The target is large ribosomal subunit protein uL10 from Clostridia.

Target sequence: MSKFQDQKKEVVAEIKNKLKDAQAFVLVDYKGISVAQDTEMRAAFRENNVEYKVYKNRLLKIALNDLGYTDFDSALVGSTAIALTKTDEINAPAKIIKEKSTAWKKLEMKCGMVEGKYFNTAECMALAAMPSRQGLITQIASLLIAPISGLARALNAVAEQKEA

Starting nanobody, numbered sequentially along the chain: QVQLQESGGGLVQAGGSLRLSCAGSGRTDLIYRMAWFRQAPGKEREFVSSIRIYSGSTVYRDSVKGRFTIARDNAANAVYLQMNSLKPEDTAVYYCAAVTFGYRGDYWGQGTQVTVSS

Predicted complex (target, then binder):
Amino acid sequence: MSKFQDQKKEVVAEIKNKLKDAQAFVLVDYKGISVAQDTEMRAAFRENNVEYKVYKNRLLKIALNDLGYTDFDSALVGSTAIALTKTDEINAPAKIIKEKSTAWKKLEMKCGMVEGKYFNTAECMALAAMPSRQGLITQIASLLIAPISGLARALNAVAEQKEA
Amino acid sequence: QVQLQESGGGLVQAGGSLRLSCAGSGRTDLIYRMAWFRQAPGKEREFVSSIRIYSGSTVYRDSVKGRFTIARDNAANAVYLQMNSLKPEDTAVYYCAAVTFGYRGDYWGQGTQVTVSS
């Protein structure tokens, strides 16, 4: 009994340490992907320095709530996985999920976090569409009170102009 | 609940140095980013520097880059700002601030006066 409770506490502590280190993460519904698709996705995440892991929803909830997040509870139902990065490539988790979701018509982006701030589904989709830029993290880090969603949309519009 | 207390302010001649400290108490494990702001008389509060607590990543206002260094004291639950090559325009009240994971409120210290004489 106490040994089993200790194991759960260790998993929660593991999740909390990963959440503390992450510059961005996305929660995703992985229901229905095949073993081959899962293997391909995990290889893409590893290649892009994204950690992908499945945790029990209740343990994710405890870890997120312990850190003071209040916006993730409704996303923690069903088949949930987390994709995290601690690198400056803050859009890498969302980009890979969007690419695989488009190709497979599975994987559903739920929500996420960028630089400590909650991102809803639409904001994560916008982040996935942005080109990777080193300056993006600096701009987000200097915005203590501005809405991140507005910044992500503005940066995406600028990026599309330059690629044209 | 997070409480912040600054120390280390004072009077210094131009070209001199000061080190400011910000000690946190309470739920300091919830702090995502700590920052220094400053406010000169008649001016708006302006960003000086910040540090992401767990990664150590730093951001500086351009006018202080190369002169100021922000760092975390791993042993003391504190963040310090080393200010070198001080100029009269650095004269201000310096505030320590913290934001938590999820940006669920700002926490501010009381401020410490830094005065740089010519």

All structures and binding effects described here are computed predictions, and none has been measured.

## Variant 1: Y32→N

The binder mutation Y32→N, in CDR1, lowers predicted affinity. Tyrosine lies against target E115 and G116 and hydrogen-bonds to E115, whereas asparagine hardly reaches either, and the binder shifts. The new side chain is probably too short.

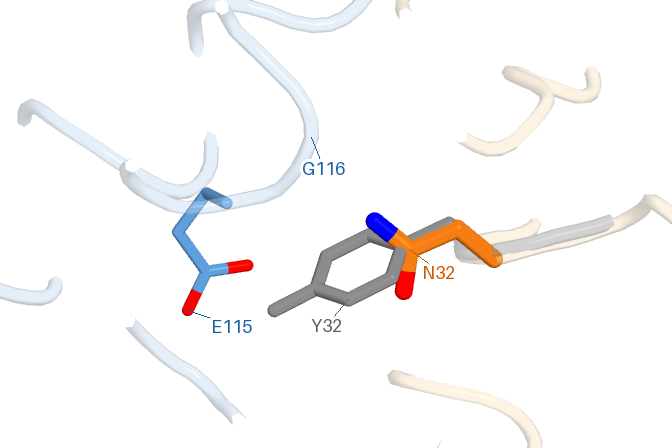
Y32→N beside target E115 and G116, with the old binder overlaid on the new pose, the old side chain gray, the new one orange and target residues blue. Dashes in these pictures mark polar contacts in a single prediction; the discussion ignores those that don't recur across predictions.

## Variant 2: F101→I

With F101→I in CDR3, the binder is predicted to bind far more weakly. Phenylalanine rests against target K20, L67 and Y69, a patch that may need a broad, flat ring. The variant has no reliably modelled pose, so isoleucine's contacts are unknown.

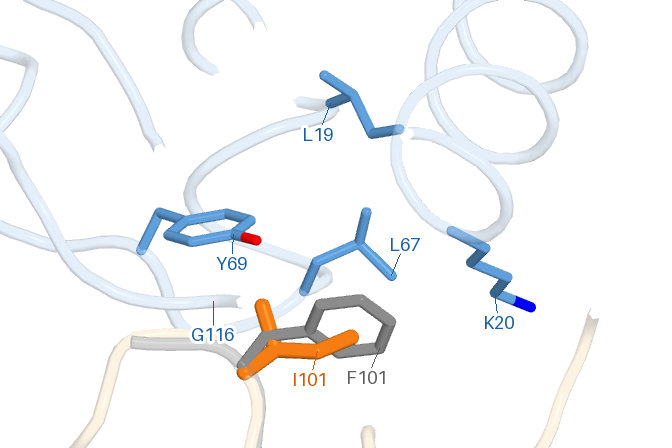
F101→I near target K20, L67 and Y69.

## Variant 3: F101→Y/R104→K/D106→V

The CDR3 combination F101→Y/R104→K/D106→V ranks better and becomes the parent sequence. Y101 keeps the ring contacts with target K20, L67 and Y69. K104 preserves arginine's packing and hydrogen bond with target T70 and adds a salt bridge to target D71. Position 106 makes no lasting contact before or after. The pose also shifts, and no single mutation can take the credit from this comparison.

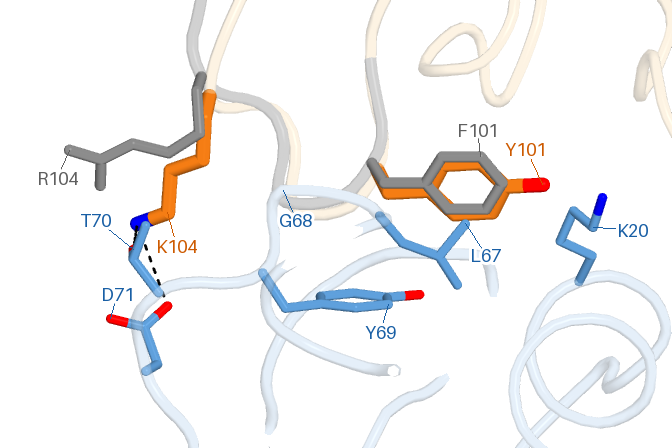
F101→Y/R104→K near target K20, L67, Y69, T70 and D71, with the old binder overlaid on the new pose.

## Variant 4: Y32→R

Predicted affinity is higher with Y32→R, which joins the parent sequence. Like tyrosine, arginine lies against target E115, but it also forms a salt bridge there and hydrogen-bonds to target Q23 and the A22 backbone. A long, positive side chain appears well matched to this acidic spot.

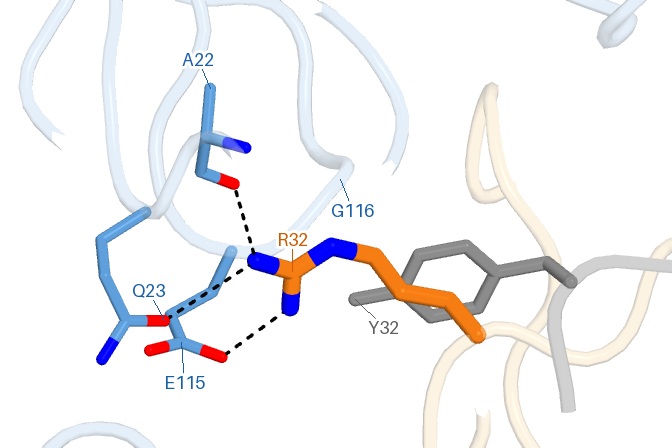
Y32→R among target A22, Q23, E115 and G116.

## Variant 5: L30→T/Y54→N/K104→M

The variant L30→T/Y54→N/K104→M ranks far worse. In CDR1, threonine only grazes target L67, where leucine sits snugly. In CDR2, N54 trades tyrosine's packing against target K20 and D21 for hydrogen bonds. M104 loses lysine's hydrogen bond to target T70. The new polar contacts apparently cannot repay these combined losses.

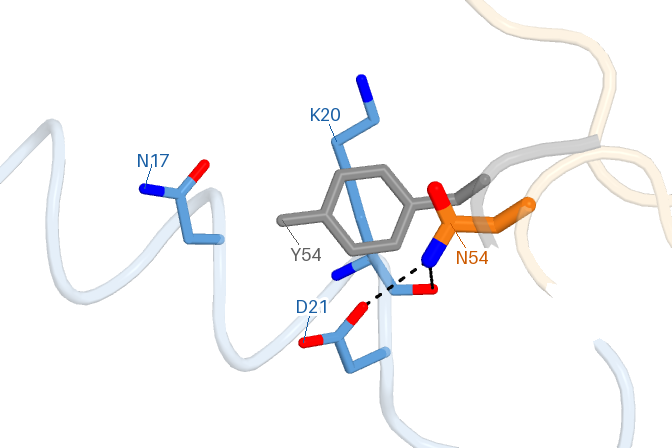
Y54→N beside target N17, K20 and D21.

## Variant 6: Y101→F

The reversion Y101→F is predicted to be deleterious. Both rings contact target K20, L67 and Y69, so their contacts do not explain the difference. The result does suggest that tyrosine contributes to the gain in variant 3.

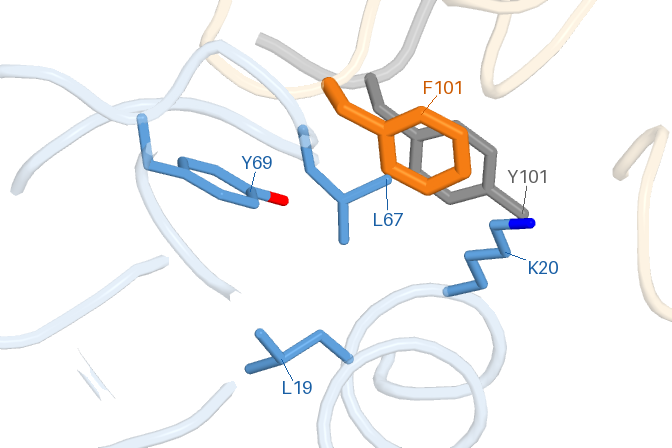
Y101→F against target K20, L67 and Y69.

## Variant 7: S55→N/Y101→S/Y103→R

Predicted affinity is much lower with S55→N/Y101→S/Y103→R. S101 still touches target Y69 and hydrogen-bonds to the L67 backbone, but loses the ring's packing against K20 and L67. In CDR3, R103 gives up tyrosine's contacts with target G116, K117 and L144 for a salt bridge to D71. Position 55, in CDR2, is peripheral either way, so losing two aromatic rings is the likelier cause.

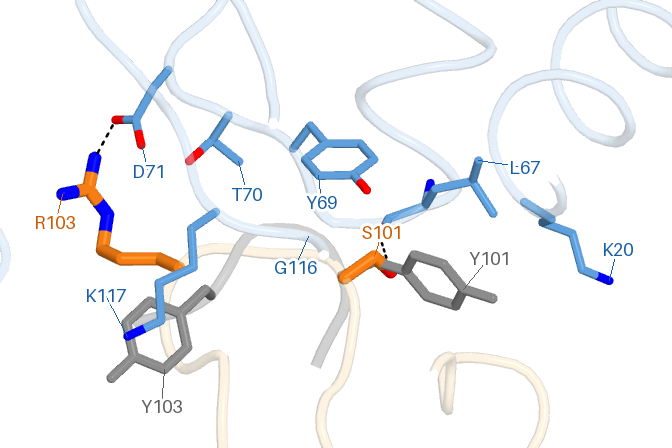
Y101→S/Y103→R near target L67, Y69, D71, G116 and K117.

## Variant 8: R32→K

With R32→K, the binder is predicted to bind more weakly. Lysine keeps the salt bridge to target E115 but lacks the hydrogen bonds to target A22 and Q23. Charge alone seems insufficient: arginine's branched tip can serve several partners at once.

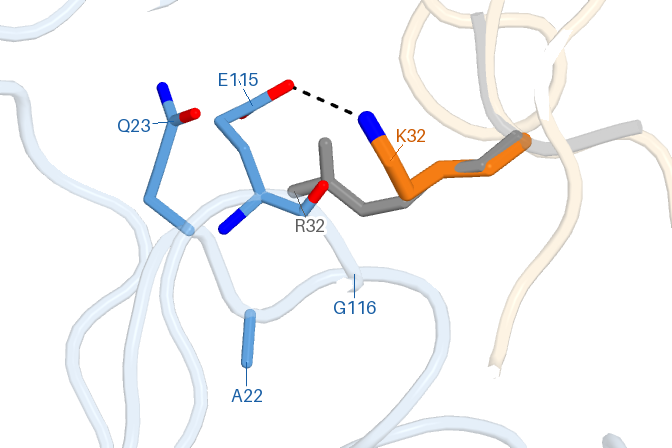
R32→K among target A22, Q23, E115 and G116.

## Variant 9: G102→A

The CDR3 mutation G102→A is predicted to be beneficial and is carried forward. Glycine's backbone hydrogen bond with target G116 gives way to alanine packing against target G68 and Y69. In the shifted pose, the backbone of binder Y101 gains a hydrogen bond to target Y69, and binder R52 gains one to the target D21 backbone. The added methyl group may help seat the loop.

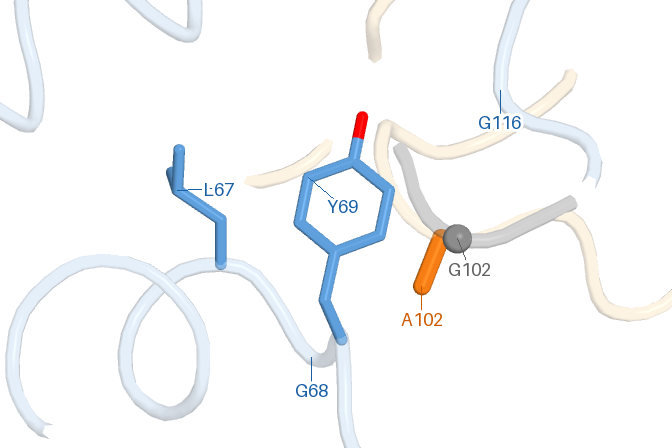
G102→A near target G68, Y69 and G116.

## Variant 10: L30→M/R32→Q/Y103→H

Combining L30→M/R32→Q/Y103→H sharply lowers predicted affinity. M30 keeps leucine's contact with target L67, but neutral Q32 loses arginine's hold on target E115. H103 stays near target G116 and L144 while losing tyrosine's backbone hydrogen bonds to them. Binder R52 picks up a salt bridge to target E115, evidently without making up the difference.

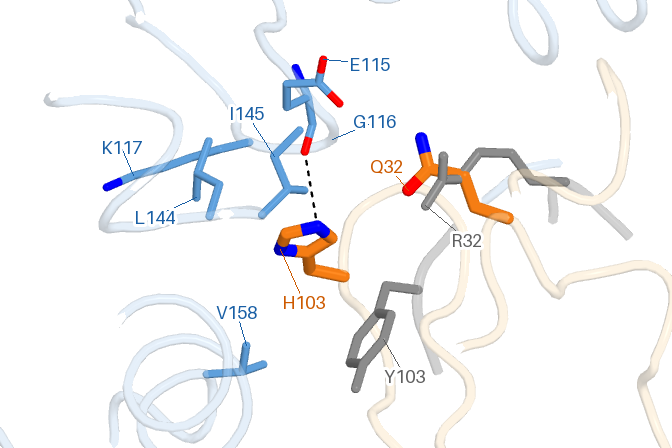
R32→Q/Y103→H near target E115, G116, K117 and L144.

## Variant 11: L30→I/Y101→F/Y103→W

The set L30→I/Y101→F/Y103→W ranks far worse. I30 largely loses leucine's contact with target L67, and F101 keeps its packing but not the backbone hydrogen bond to target Y69. The bulkier W103 reaches target L151 but drops the hydrogen bonds to G116 and L144. Even chemically similar replacements can disturb a fit, although only Y101→F has been tested alone.

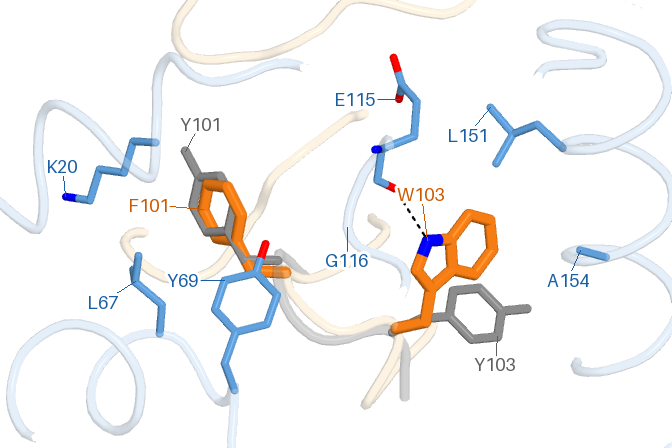
Y101→F/Y103→W near target Y69, E115, G116 and L151, with the old binder overlaid on the new pose.

## Variant 12: R33→I

In CDR1, R33→I is predicted to be roughly neutral, and the parent sequence stays unchanged. Isoleucine loses arginine's salt bridge to target E115 and its contact with target L144. Binder R52 moves to pair with E115, which may compensate while binder R32 is still present.

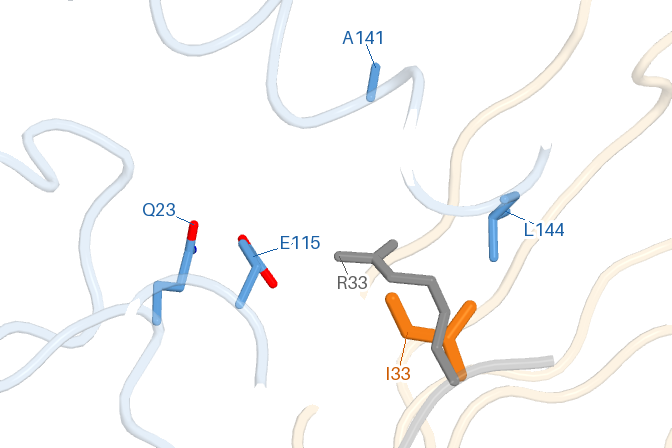
R33→I near target Q23, E115 and L144.

## Variant 13: R32→Y

Restoring the starting residue with R32→Y makes predicted affinity much lower. Tyrosine packs against and hydrogen-bonds to target E115 and G116, but cannot replace the salt bridge. The two hydrogen bonds gained in variant 9 also disappear, suggesting that this arrangement depends partly on binder R32.

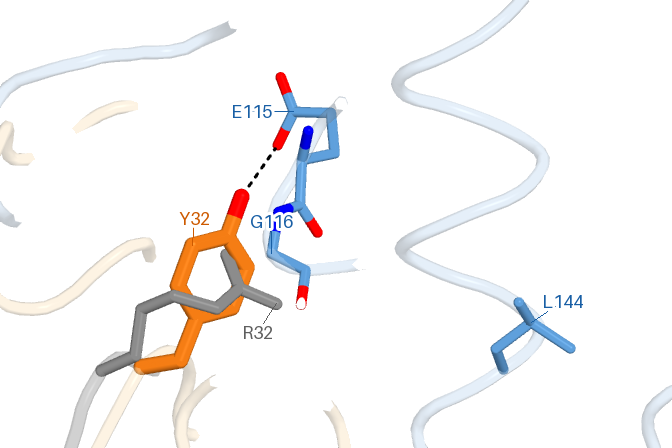
R32→Y beside target E115, G116 and L144.

## Variant 14: R32→V

The R32→V variant is predicted to bind far more weakly. Valine still touches target E115, but is short and uncharged. Binder R52 again forms a salt bridge to E115, yet it seems unable to stand in for arginine at position 32.

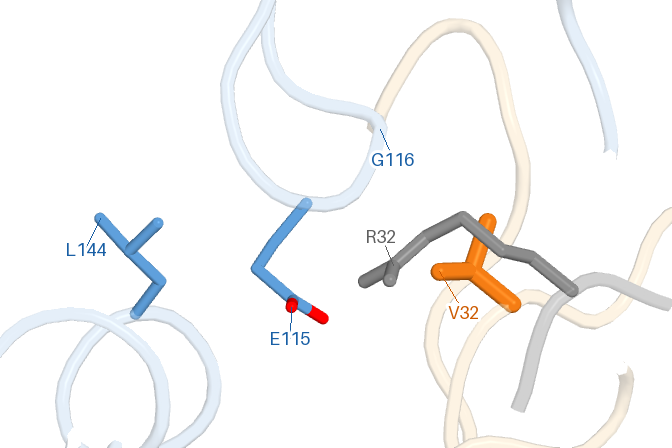
R32→V beside target E115, G116 and L144.

## Variant 15: Y54→R/Y101→Q/A102→V

Together, Y54→R/Y101→Q/A102→V are predicted to be strongly deleterious. R54 gains a salt bridge to target D21 but brings a positive charge close to target K20. Q101 loses the ring's packing against target L67 and Y69, while V102 keeps alanine's partners. Charge repulsion and lost packing are both plausible causes.

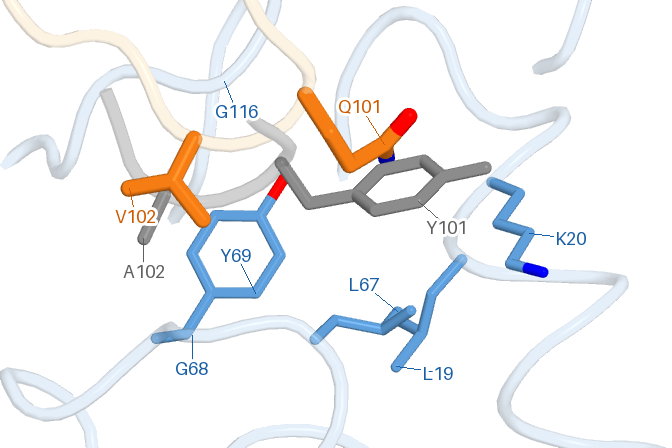
Y101→Q/A102→V near target K20, L67, G68 and Y69.

## Variant 16: R33→Y/Y54→T/V99→M

With R33→Y/Y54→T/V99→M, the design ranks much worse. Y33 loses the salt bridge to target E115, T54 only brushes target K20 and D21, and M99 in CDR3 loses a marginal contact with target L144. Since R33→I is tolerated, the missing ring at position 54 is a reasonable suspect, though it is not isolated here.

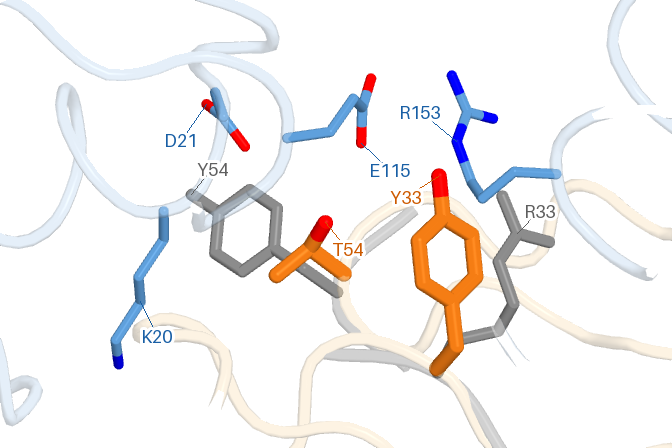
R33→Y/Y54→T near target K20, D21 and E115, with the old binder overlaid on the new pose.

## Variant 17: Y101→D

Predicted affinity is far lower with Y101→D. No dependable pose emerges, so aspartate's contacts cannot be read. A small, charged group is probably a poor substitute for a ring lying against target L67, Y69 and K20, despite that lysine's positive charge.

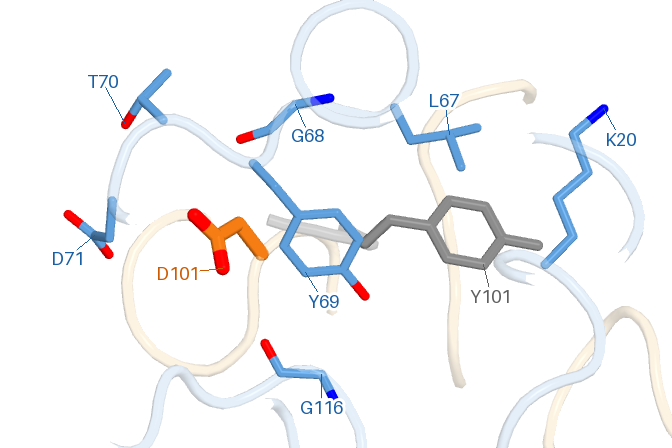
Y101→D near target K20, L67 and Y69.

## The final design and what the target wants

The best design is variant 9, which carries Y32→R/F101→Y/G102→A/R104→K/D106→V and is predicted to bind far more tightly than the starting nanobody.

Final sequence: QVQLQESGGGLVQAGGSLRLSCAGSGRTDLIRRMAWFRQAPGKEREFVSSIRIYSGSTVYRDSVKGRFTIARDNAANAVYLQMNSLKPEDTAVYYCAAVTYAYKGVYWGQGTQVTVSS

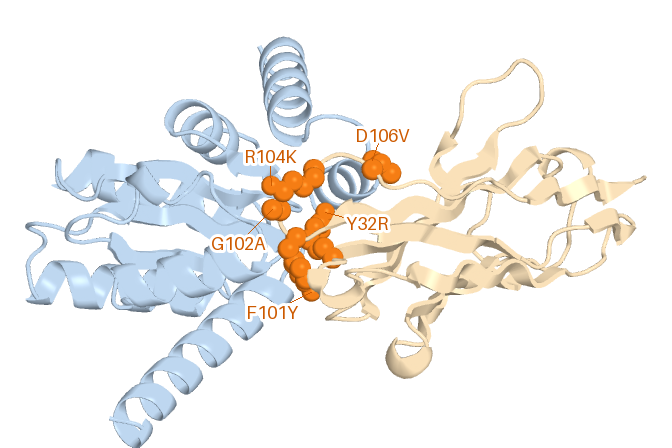
The final complex, with the target pale blue, the binder pale orange and side chains that differ from the start as orange spheres.

The predictions most clearly favor three binder residues: arginine at 32 to pair with target E115, tyrosine at 101 to cover target K20, L67 and Y69, and alanine at 102 against target G68 and Y69. They also support keeping binder L30 against target L67, Y54 against target K20 and D21, and Y103 along target G116 and K117, although these three are only changed in combinations.

In the confidently modelled final interface, binder R52 hydrogen-bonds to the target backbone from K20 to A22. Binder F37, F47, V59, V106 and W108 form a hydrophobic surface against target S142, L144 and I145, though their individual contributions are untested. Binder R33 appears replaceable, at least by isoleucine.

The predictions argue against neutral residues or even lysine at 32, against non-aromatic residues at 101, and against combinations that trade ring packing for new hydrogen bonds or salt bridges.